The target is a 6-pyruvoyl tetrahydropterin synthase family protein from a Thermoplasmatota archaeon.

Target sequence: MNSIRLELDGWEKSITFSACHILPGHEKCGRMHGHNYAIHLRIEGEPKGKGVVYDFVPIKTKLKEIAERFDHGVLIPAGSENVNIKEDEVLFEIEEDRYIFPKTDSIIMDLERTTAEYLAKYILEKIIEEMRFPDNIKAVEIGVDESRGQGAWARRELDE

Starting nanobody, numbered sequentially along the chain: QVQLVESGGRLVQTGGSLRLSCAASGDTSLTVTFGWFRQAPGKEREFVAAILRRTGKPYYADSVAGRFTISRDNAKNTVALQMNSLKPEDTAIYYCAAMLQPGPSNIYDYWGQGTQVTVSS

Modelled complex:
Amino acid sequence: MNSIRLELDGWEKSITFSACHILPGHEKCGRMHGHNYAIHLRIEGEPKGKGVVYDFVPIKTKLKEIAERFDHGVLIPAGSENVNIKEDEVLFEIEEDRYIFPKTDSIIMDLERTTAEYLAKYILEKIIEEMRFPDNIKAVEIGVDESRGQGAWARRELDE
Amino acid sequence: QVQLVESGGRLVQTGGSLRLSCAASGDTSLTVTFGWFRQAPGKEREFVAAILRRTGKPYYADSVAGRFTISRDNAKNTVALQMNSLKPEDTAIYYCAAMLQPGPSNIYDYWGQGTQVTVSS
């Protein structure tokens, strides 16, 4: 039995968002900056009785919803020691610098960092928790690009 | 669906302490943040404290920082708010809430029915 790999290209399917962030400790990325991101999907599995591996429609819809929630926001790694969430604002302190963001612009993420690797892993975890994958599906992968051709991938192998 | 049930609200004297509890049921694996909010008569509901589900990192409103402590008991799937050095200004209905998805920090998806805390002089 050979597995089939299905792909959704986030650039081509408009599964994208514009957001900004800060990566403390990085030379260039330690300054506030933004990206146009894309979210990619790969699914590996065996065809079922009608030759279909997986119906993309529900998961594509979910990925677009995720992208829309991040869009036009500041990605806040709330698990970071540099972040203090207050009543009306989010404070991001790096050495002597203070960045203050409105709470409505701040995308609270239960992460320590907002690198492409952490975002891919986080989105993958949410997809695995929210979606149902039939037993013919062997693995799910999420890719996150910070620009075309540059990103990170996270993979989960499904038991059984 | 997540269901939240608060308990522990009662009458206490100024300077006293009180512990509120929030029992969470349903599928809480998707939760980003559990929070406590309060609403005094004639006022808008205001943020009190929150705790991240995965990392356990707490956050507090300025008005309660140093006096209140939010914590989780994963074994009992509960979130607690320890309130010390209570003041009459802390009198309110206290609500437990859950945020299920990353997003703007002020959007919570599920709310409990509330528990009354009254602080007397």

Every structure here is a computed model of the two proteins together, so the binding outcomes are predictions, not measurements.

## Round 1: position 55

With lysine in place of the binder's Thr55, in CDR2, computed binding goes down. Threonine touches the target's Gly79 and makes both backbone and side-chain hydrogen bonds to its Asp110. The lysine variant cannot be placed reliably. Its charge might seem ideal beside an aspartate, but a short hydroxyl-bearing side chain probably fits better.

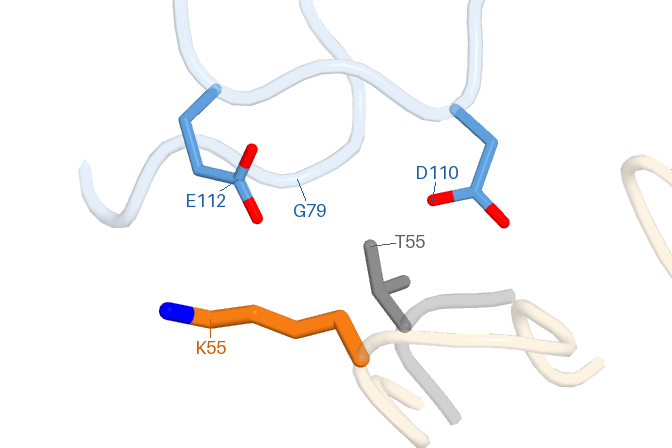
Lysine in place of Thr55 near Gly79, Asp110 and Glu112, with the old side chain gray, the new one orange and target residues blue. Throughout, dashed lines are the polar contacts of just the one model drawn; the description keeps to bonds found in a majority of the models.

## Round 2: positions 30 and 59

Asparagine replaces the binder's Leu30 and aspartate replaces its Tyr59, and the modelled interaction gets weaker. Leu30, in CDR1, lies against the target's Glu129 and Glu130. Tyr59, in CDR2, rests on target Ile85 and hydrogen-bonds to the backbone of Ala78. Both substitutions remove nonpolar surface, but the resulting pose is uncertain and neither can be blamed alone.

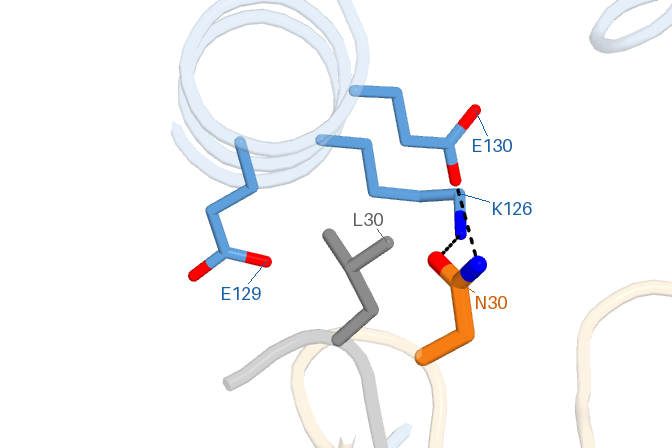
Asparagine in place of Leu30, near the target's Lys126, Glu129 and Glu130.

## Round 3: position 52

Asparagine in place of the binder's Leu52 lowers computed binding. This CDR2 leucine fits against the target's Ala78 and Asp110, and without it the model finds no dependable arrangement. A polar amide is probably a poor substitute for hydrocarbon here.

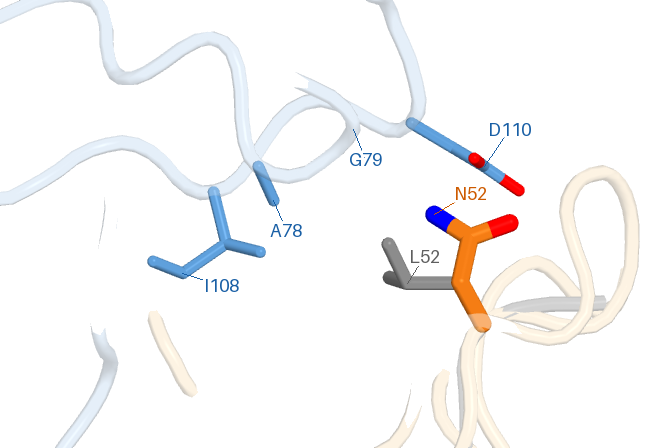
Asparagine in place of Leu52, laid onto the earlier pose beside the target's Ala78, Ile108 and Asp110.

## Round 4: position 54

With aspartate in place of the binder's Arg54, the modelled interaction gets stronger, giving a new running best. Both residues touch the target's Asp110 and hydrogen-bond to it through their backbone, and aspartate even adds a nearby like charge.

The benefit may come from elsewhere. New salt bridges join binder Arg53 to target Glu129 and binder Asp62 to target Lys86, while binder Glu46 no longer sits close to the similarly charged target Glu87. These may outweigh the lost contacts of binder Leu30 with Glu129 and binder Lys57 with Ala78.

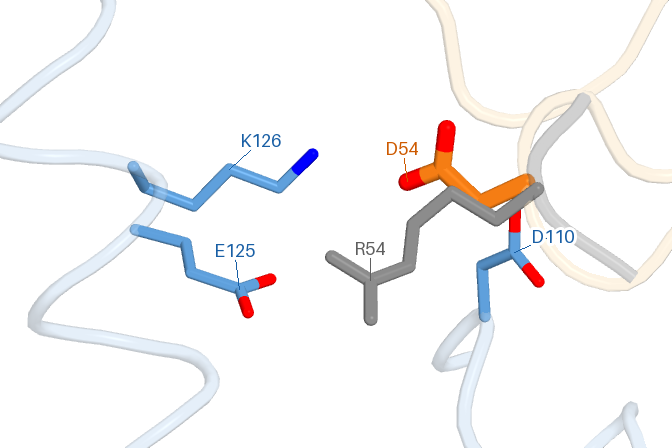
Aspartate in place of Arg54, near the target's Asp110, Glu125 and Lys126.

## Round 5: position 104

Arginine in place of the binder's Pro104, in CDR3, leaves computed binding about level. It keeps proline's contact with the target's Ile107, touches target Thr104 and hydrogen-bonds to the backbones of Asp71 and His72. The cost of immobilizing a long side chain may cancel those gains. Proline stays.

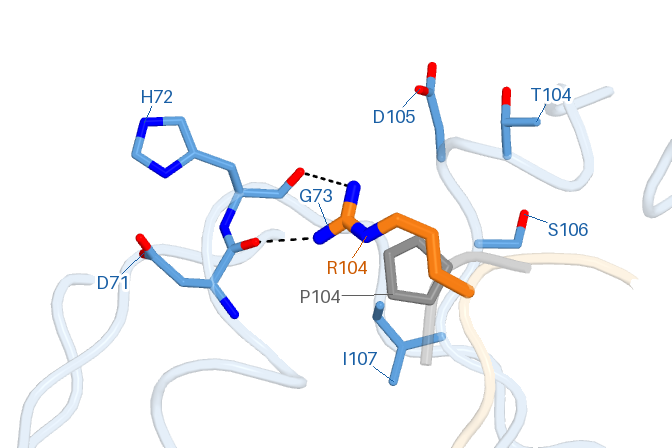
Arginine in place of Pro104, near the target's Asp71, His72, Thr104 and Ile107.

## Round 6: position 105

The modelled interaction is essentially unchanged with aspartate in place of the binder's Ser105. In the running best, serine only grazes the target's Lys103, Thr104 and Ser106, and aspartate makes no lasting contact. Elsewhere, binder Leu30 gains contacts while the Asp62 salt bridge disappears. Position 105 seems to contribute little, and serine is retained.

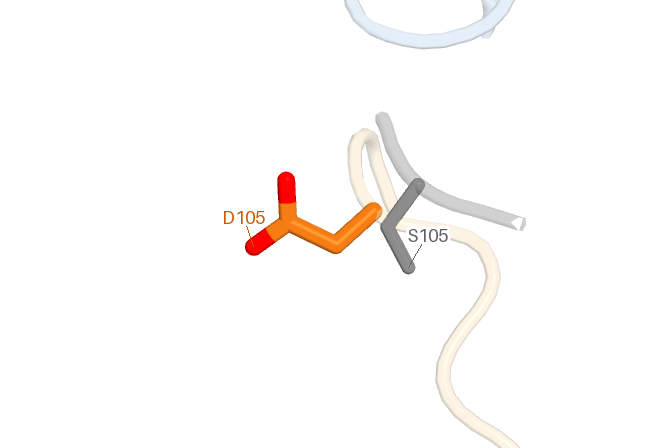
Aspartate in place of Ser105, with no target residue close enough to draw.

## Round 7: position 30

Computed binding holds steady with arginine in place of the binder's Leu30. Either side chain leans on the target's Glu130, and arginine forms no salt bridge despite its acidic neighbors. The substitution is not kept.

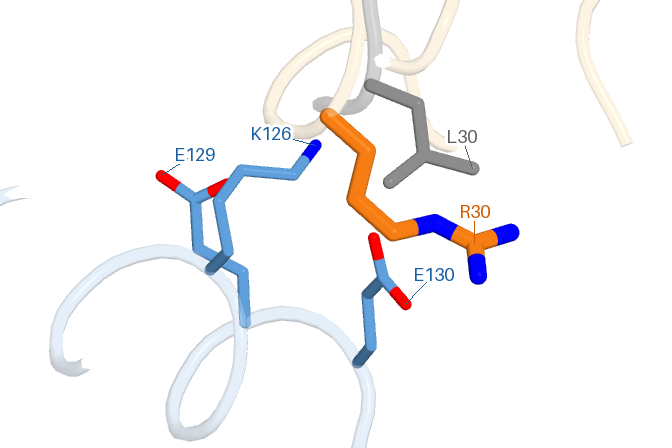
Arginine in place of Leu30, near the target's Lys126, Glu129 and Glu130.

## Round 8: position 104

Threonine in place of the binder's Pro104 makes no real difference to the modelled interaction. It preserves the contact with target Ile107, and binder Asn106 gains a hydrogen bond to the backbone of target Lys103. Three quite different side chains now perform alike here, suggesting a tolerant site. The running best keeps proline.

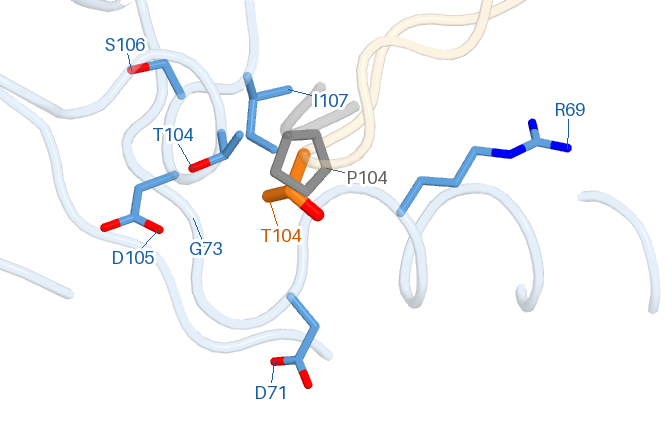
Threonine in place of Pro104, near the target's Thr104, Asp105 and Ile107.

## Round 9: position 54

Tyrosine in place of the binder's Asp54 sends computed binding down. It removes the like charge beside the target's Asp110, yet leaves no trustworthy pose. Length alone is an unlikely cause, since arginine fits here, but a broad, rigid ring may be harder to accommodate. Aspartate stays.

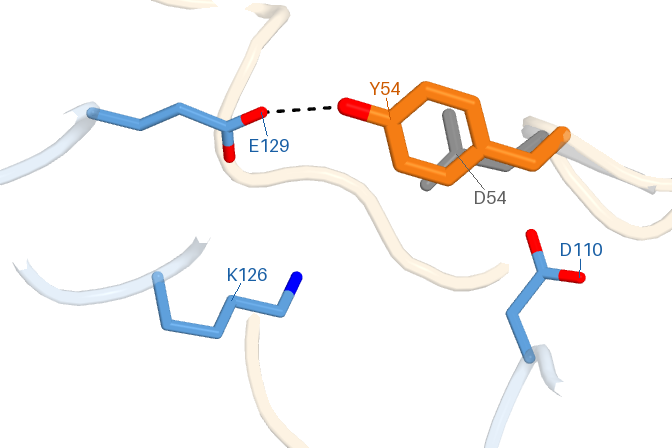
Tyrosine in place of Asp54, near the target's Asp110, Lys126 and Glu129.

## Round 10: position 59

Phenylalanine in place of the binder's Tyr59 strengthens the modelled interaction and joins the running best. The ring still covers the target's Asn84 and Ile85. Losing the hydroxyl costs a hydrogen bond to the backbone of target Ala78, but binder Lys57 regains its own bond to that backbone. The ring appears to be what counts, with lysine meeting the polar need.

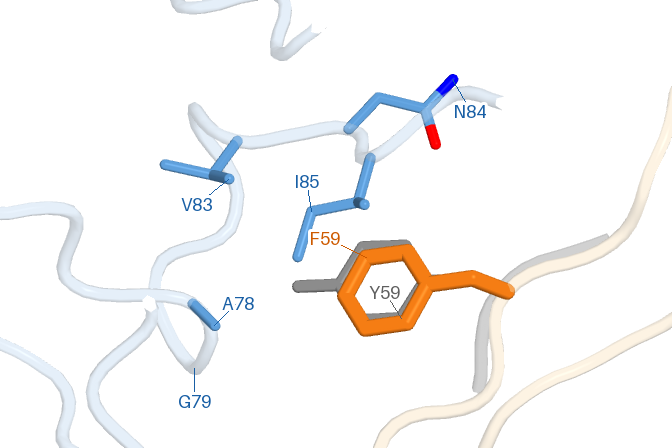
Phenylalanine in place of Tyr59, near the target's Ala78, Asn84 and Ile85.

## Round 11: positions 101 and 103

With glutamate in place of the binder's Gln101 and aspartate in place of its Gly103, computed binding falls sharply. Gln101 touches and hydrogen-bonds to the target's Arg69, while Gly103 brushes Arg69, Ser106 and Ile107. The variant has no reliable pose. Two new negative charges or the loss of glycine's flexibility could unsettle CDR3, but the effects cannot be separated.

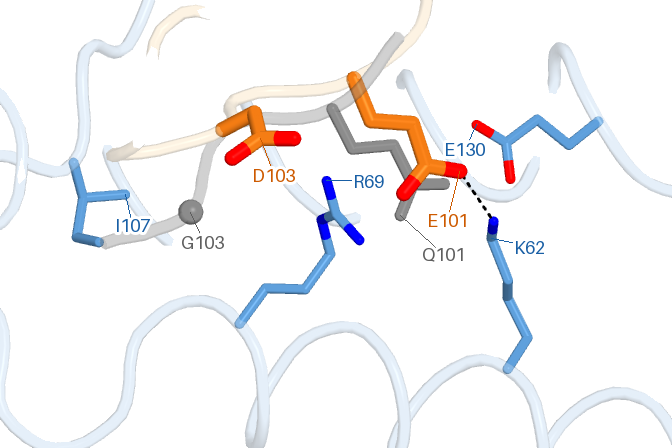
Glutamate and aspartate in place of Gln101 and Gly103, near the target's Lys62, Arg69, Ile107 and Glu130.

## Round 12: position 59

The modelled interaction gets much weaker with leucine in place of the binder's Phe59. The ring's contacts with target Asn84 and Ile85 give way to an uncertain pose. Leucine is hydrophobic too, so the flat shape and reach of the ring probably matter.

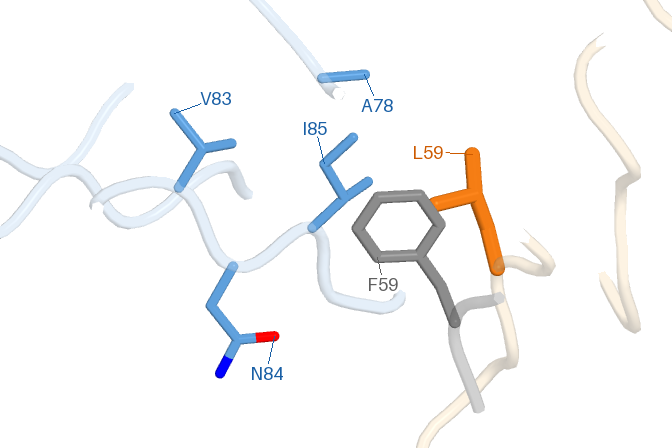
Leucine in place of Phe59, near the target's Ala78, Asn84 and Ile85.

## Round 13: position 54

Proline in place of the binder's Asp54 brings a large drop in computed binding, and the complex cannot be modelled with confidence. Aspartate, like arginine before it, hydrogen-bonds to target Asp110 through its backbone. Proline has no amide hydrogen to donate and restricts the loop's shape, either of which could explain the loss.

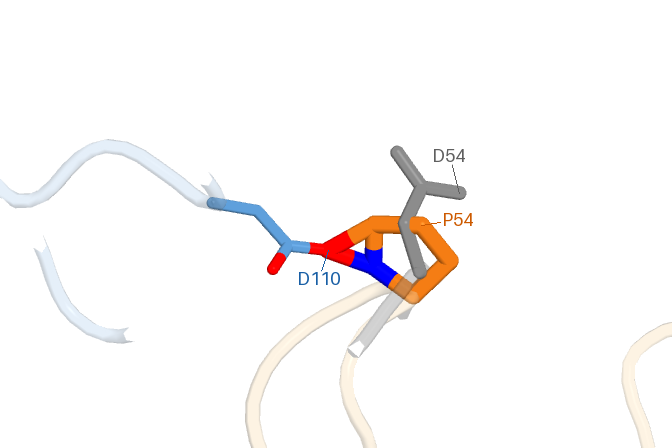
Proline in place of Asp54, near the target's Asp110.

## Round 14: position 59

With methionine in place of the binder's Phe59, the modelled interaction weakens. Methionine reaches target Ile85 but misses Asn84. Binder Phe47 also loses contact with target Glu87, and binder Leu52 with Ala78. A flexible chain seems to replace only part of the ring's surface, so phenylalanine remains.

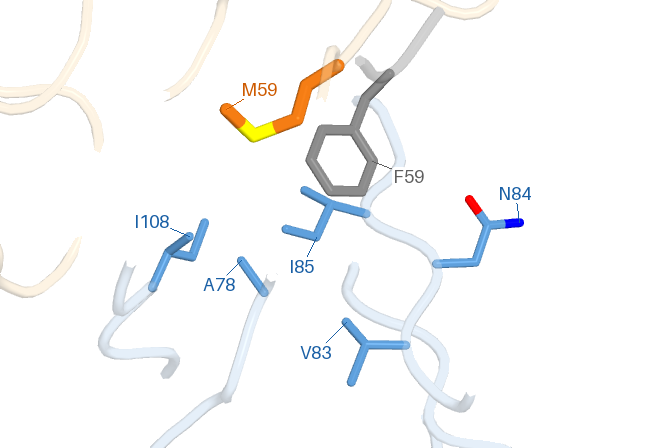
Methionine in place of Phe59, near the target's Ala78, Asn84 and Ile85.

## Round 15: position 102

Threonine in place of the binder's Pro102 raises computed binding greatly, making a new running best. Proline sits against the target's Ile107, whereas threonine only skims Arg69. Binder Val32 now meets target Ile108 and binder Asn106 regains contact with Lys103, but the hydrogen bonds from binder Gln101 to Arg69 and Asn106 to Ile108 disappear. These contacts do not explain so large a gain. Removing proline may let CDR3 settle differently.

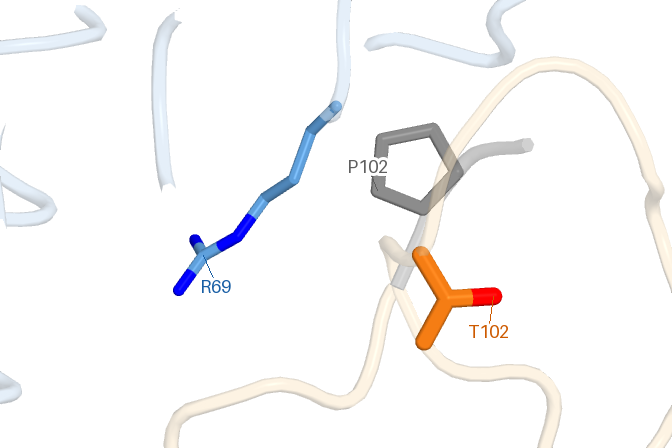
Threonine in place of Pro102 near the target's Arg69, with the old binder laid onto the new pose.

## Round 16: positions 33 and 100

With leucine in place of the binder's Thr33 and proline in place of its Leu100, computed binding goes up, and both are kept. In CDR1, leucine settles against the target's Ile108, which threonine hardly reaches. Position 100 has no steady target contact either way, and binder Phe47 loses a backbone hydrogen bond to target Glu87. Better hydrophobic contact and a stiffer CDR3 are both plausible causes, but neither substitution is tested alone.

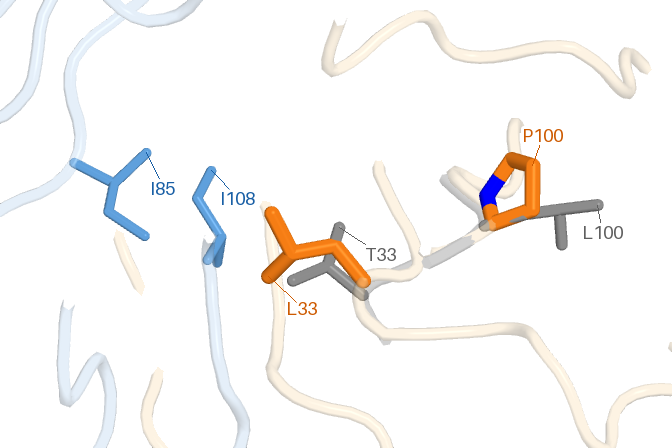
Leucine and proline in place of Thr33 and Leu100, with the target's Ile85 and Ile108.

## The final design

The overall best carries Leu33, Asp54, Phe59, Pro100 and Thr102. Its modelled interaction is much stronger than the starting nanobody's, and its interface is predicted with confidence.

Final sequence: QVQLVESGGRLVQTGGSLRLSCAASGDTSLTVLFGWFRQAPGKEREFVAAILRDTGKPFYADSVAGRFTISRDNAKNTVALQMNSLKPEDTAIYYCAAMPQTGPSNIYDYWGQGTQVTVSS

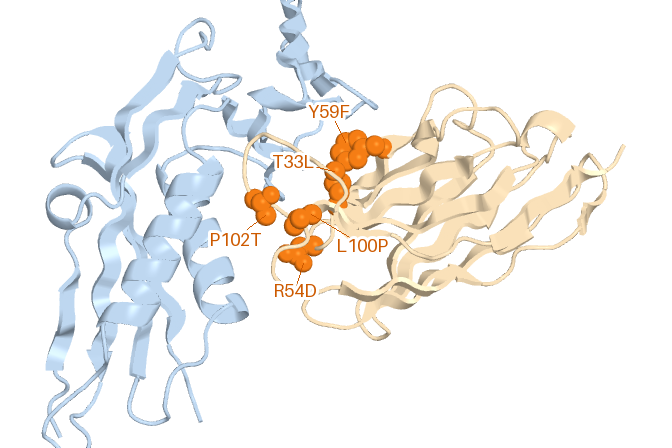
The whole final complex, with the target pale blue, the binder pale orange and the changed side chains as orange spheres.

## What this target wants

The predictions favor a CDR2 that surrounds the target's Asp110, with backbone hydrogen bonds from binder positions 53 to 55 and another bond from the Thr55 side chain. They favor nonpolar leucine at 52, aspartate at 54 and an aromatic ring at 59, preferably phenylalanine, over target Asn84 and Ile85. Binder Lys57 bonds to the backbones of target Ala78, Ser80 and Val83, while binder Arg53 and Asp62 pair with target Glu129 and Lys86.

In the final model, target Ile108 is covered by binder Val32, Leu33 and Asn106, and binder Gln101 hydrogen-bonds to target Arg69, Ile108 and Tyr122. Threonine is strongly preferred over proline at binder position 102, while 30, 104 and 105 look more forgiving.

The predictions argue against asparagine at 52, tyrosine or proline at 54, lysine at 55, non-aromatic residues at 59 and paired acids at 101 and 103. Placing an opposite charge near a charged target residue is not enough by itself to raise computed binding.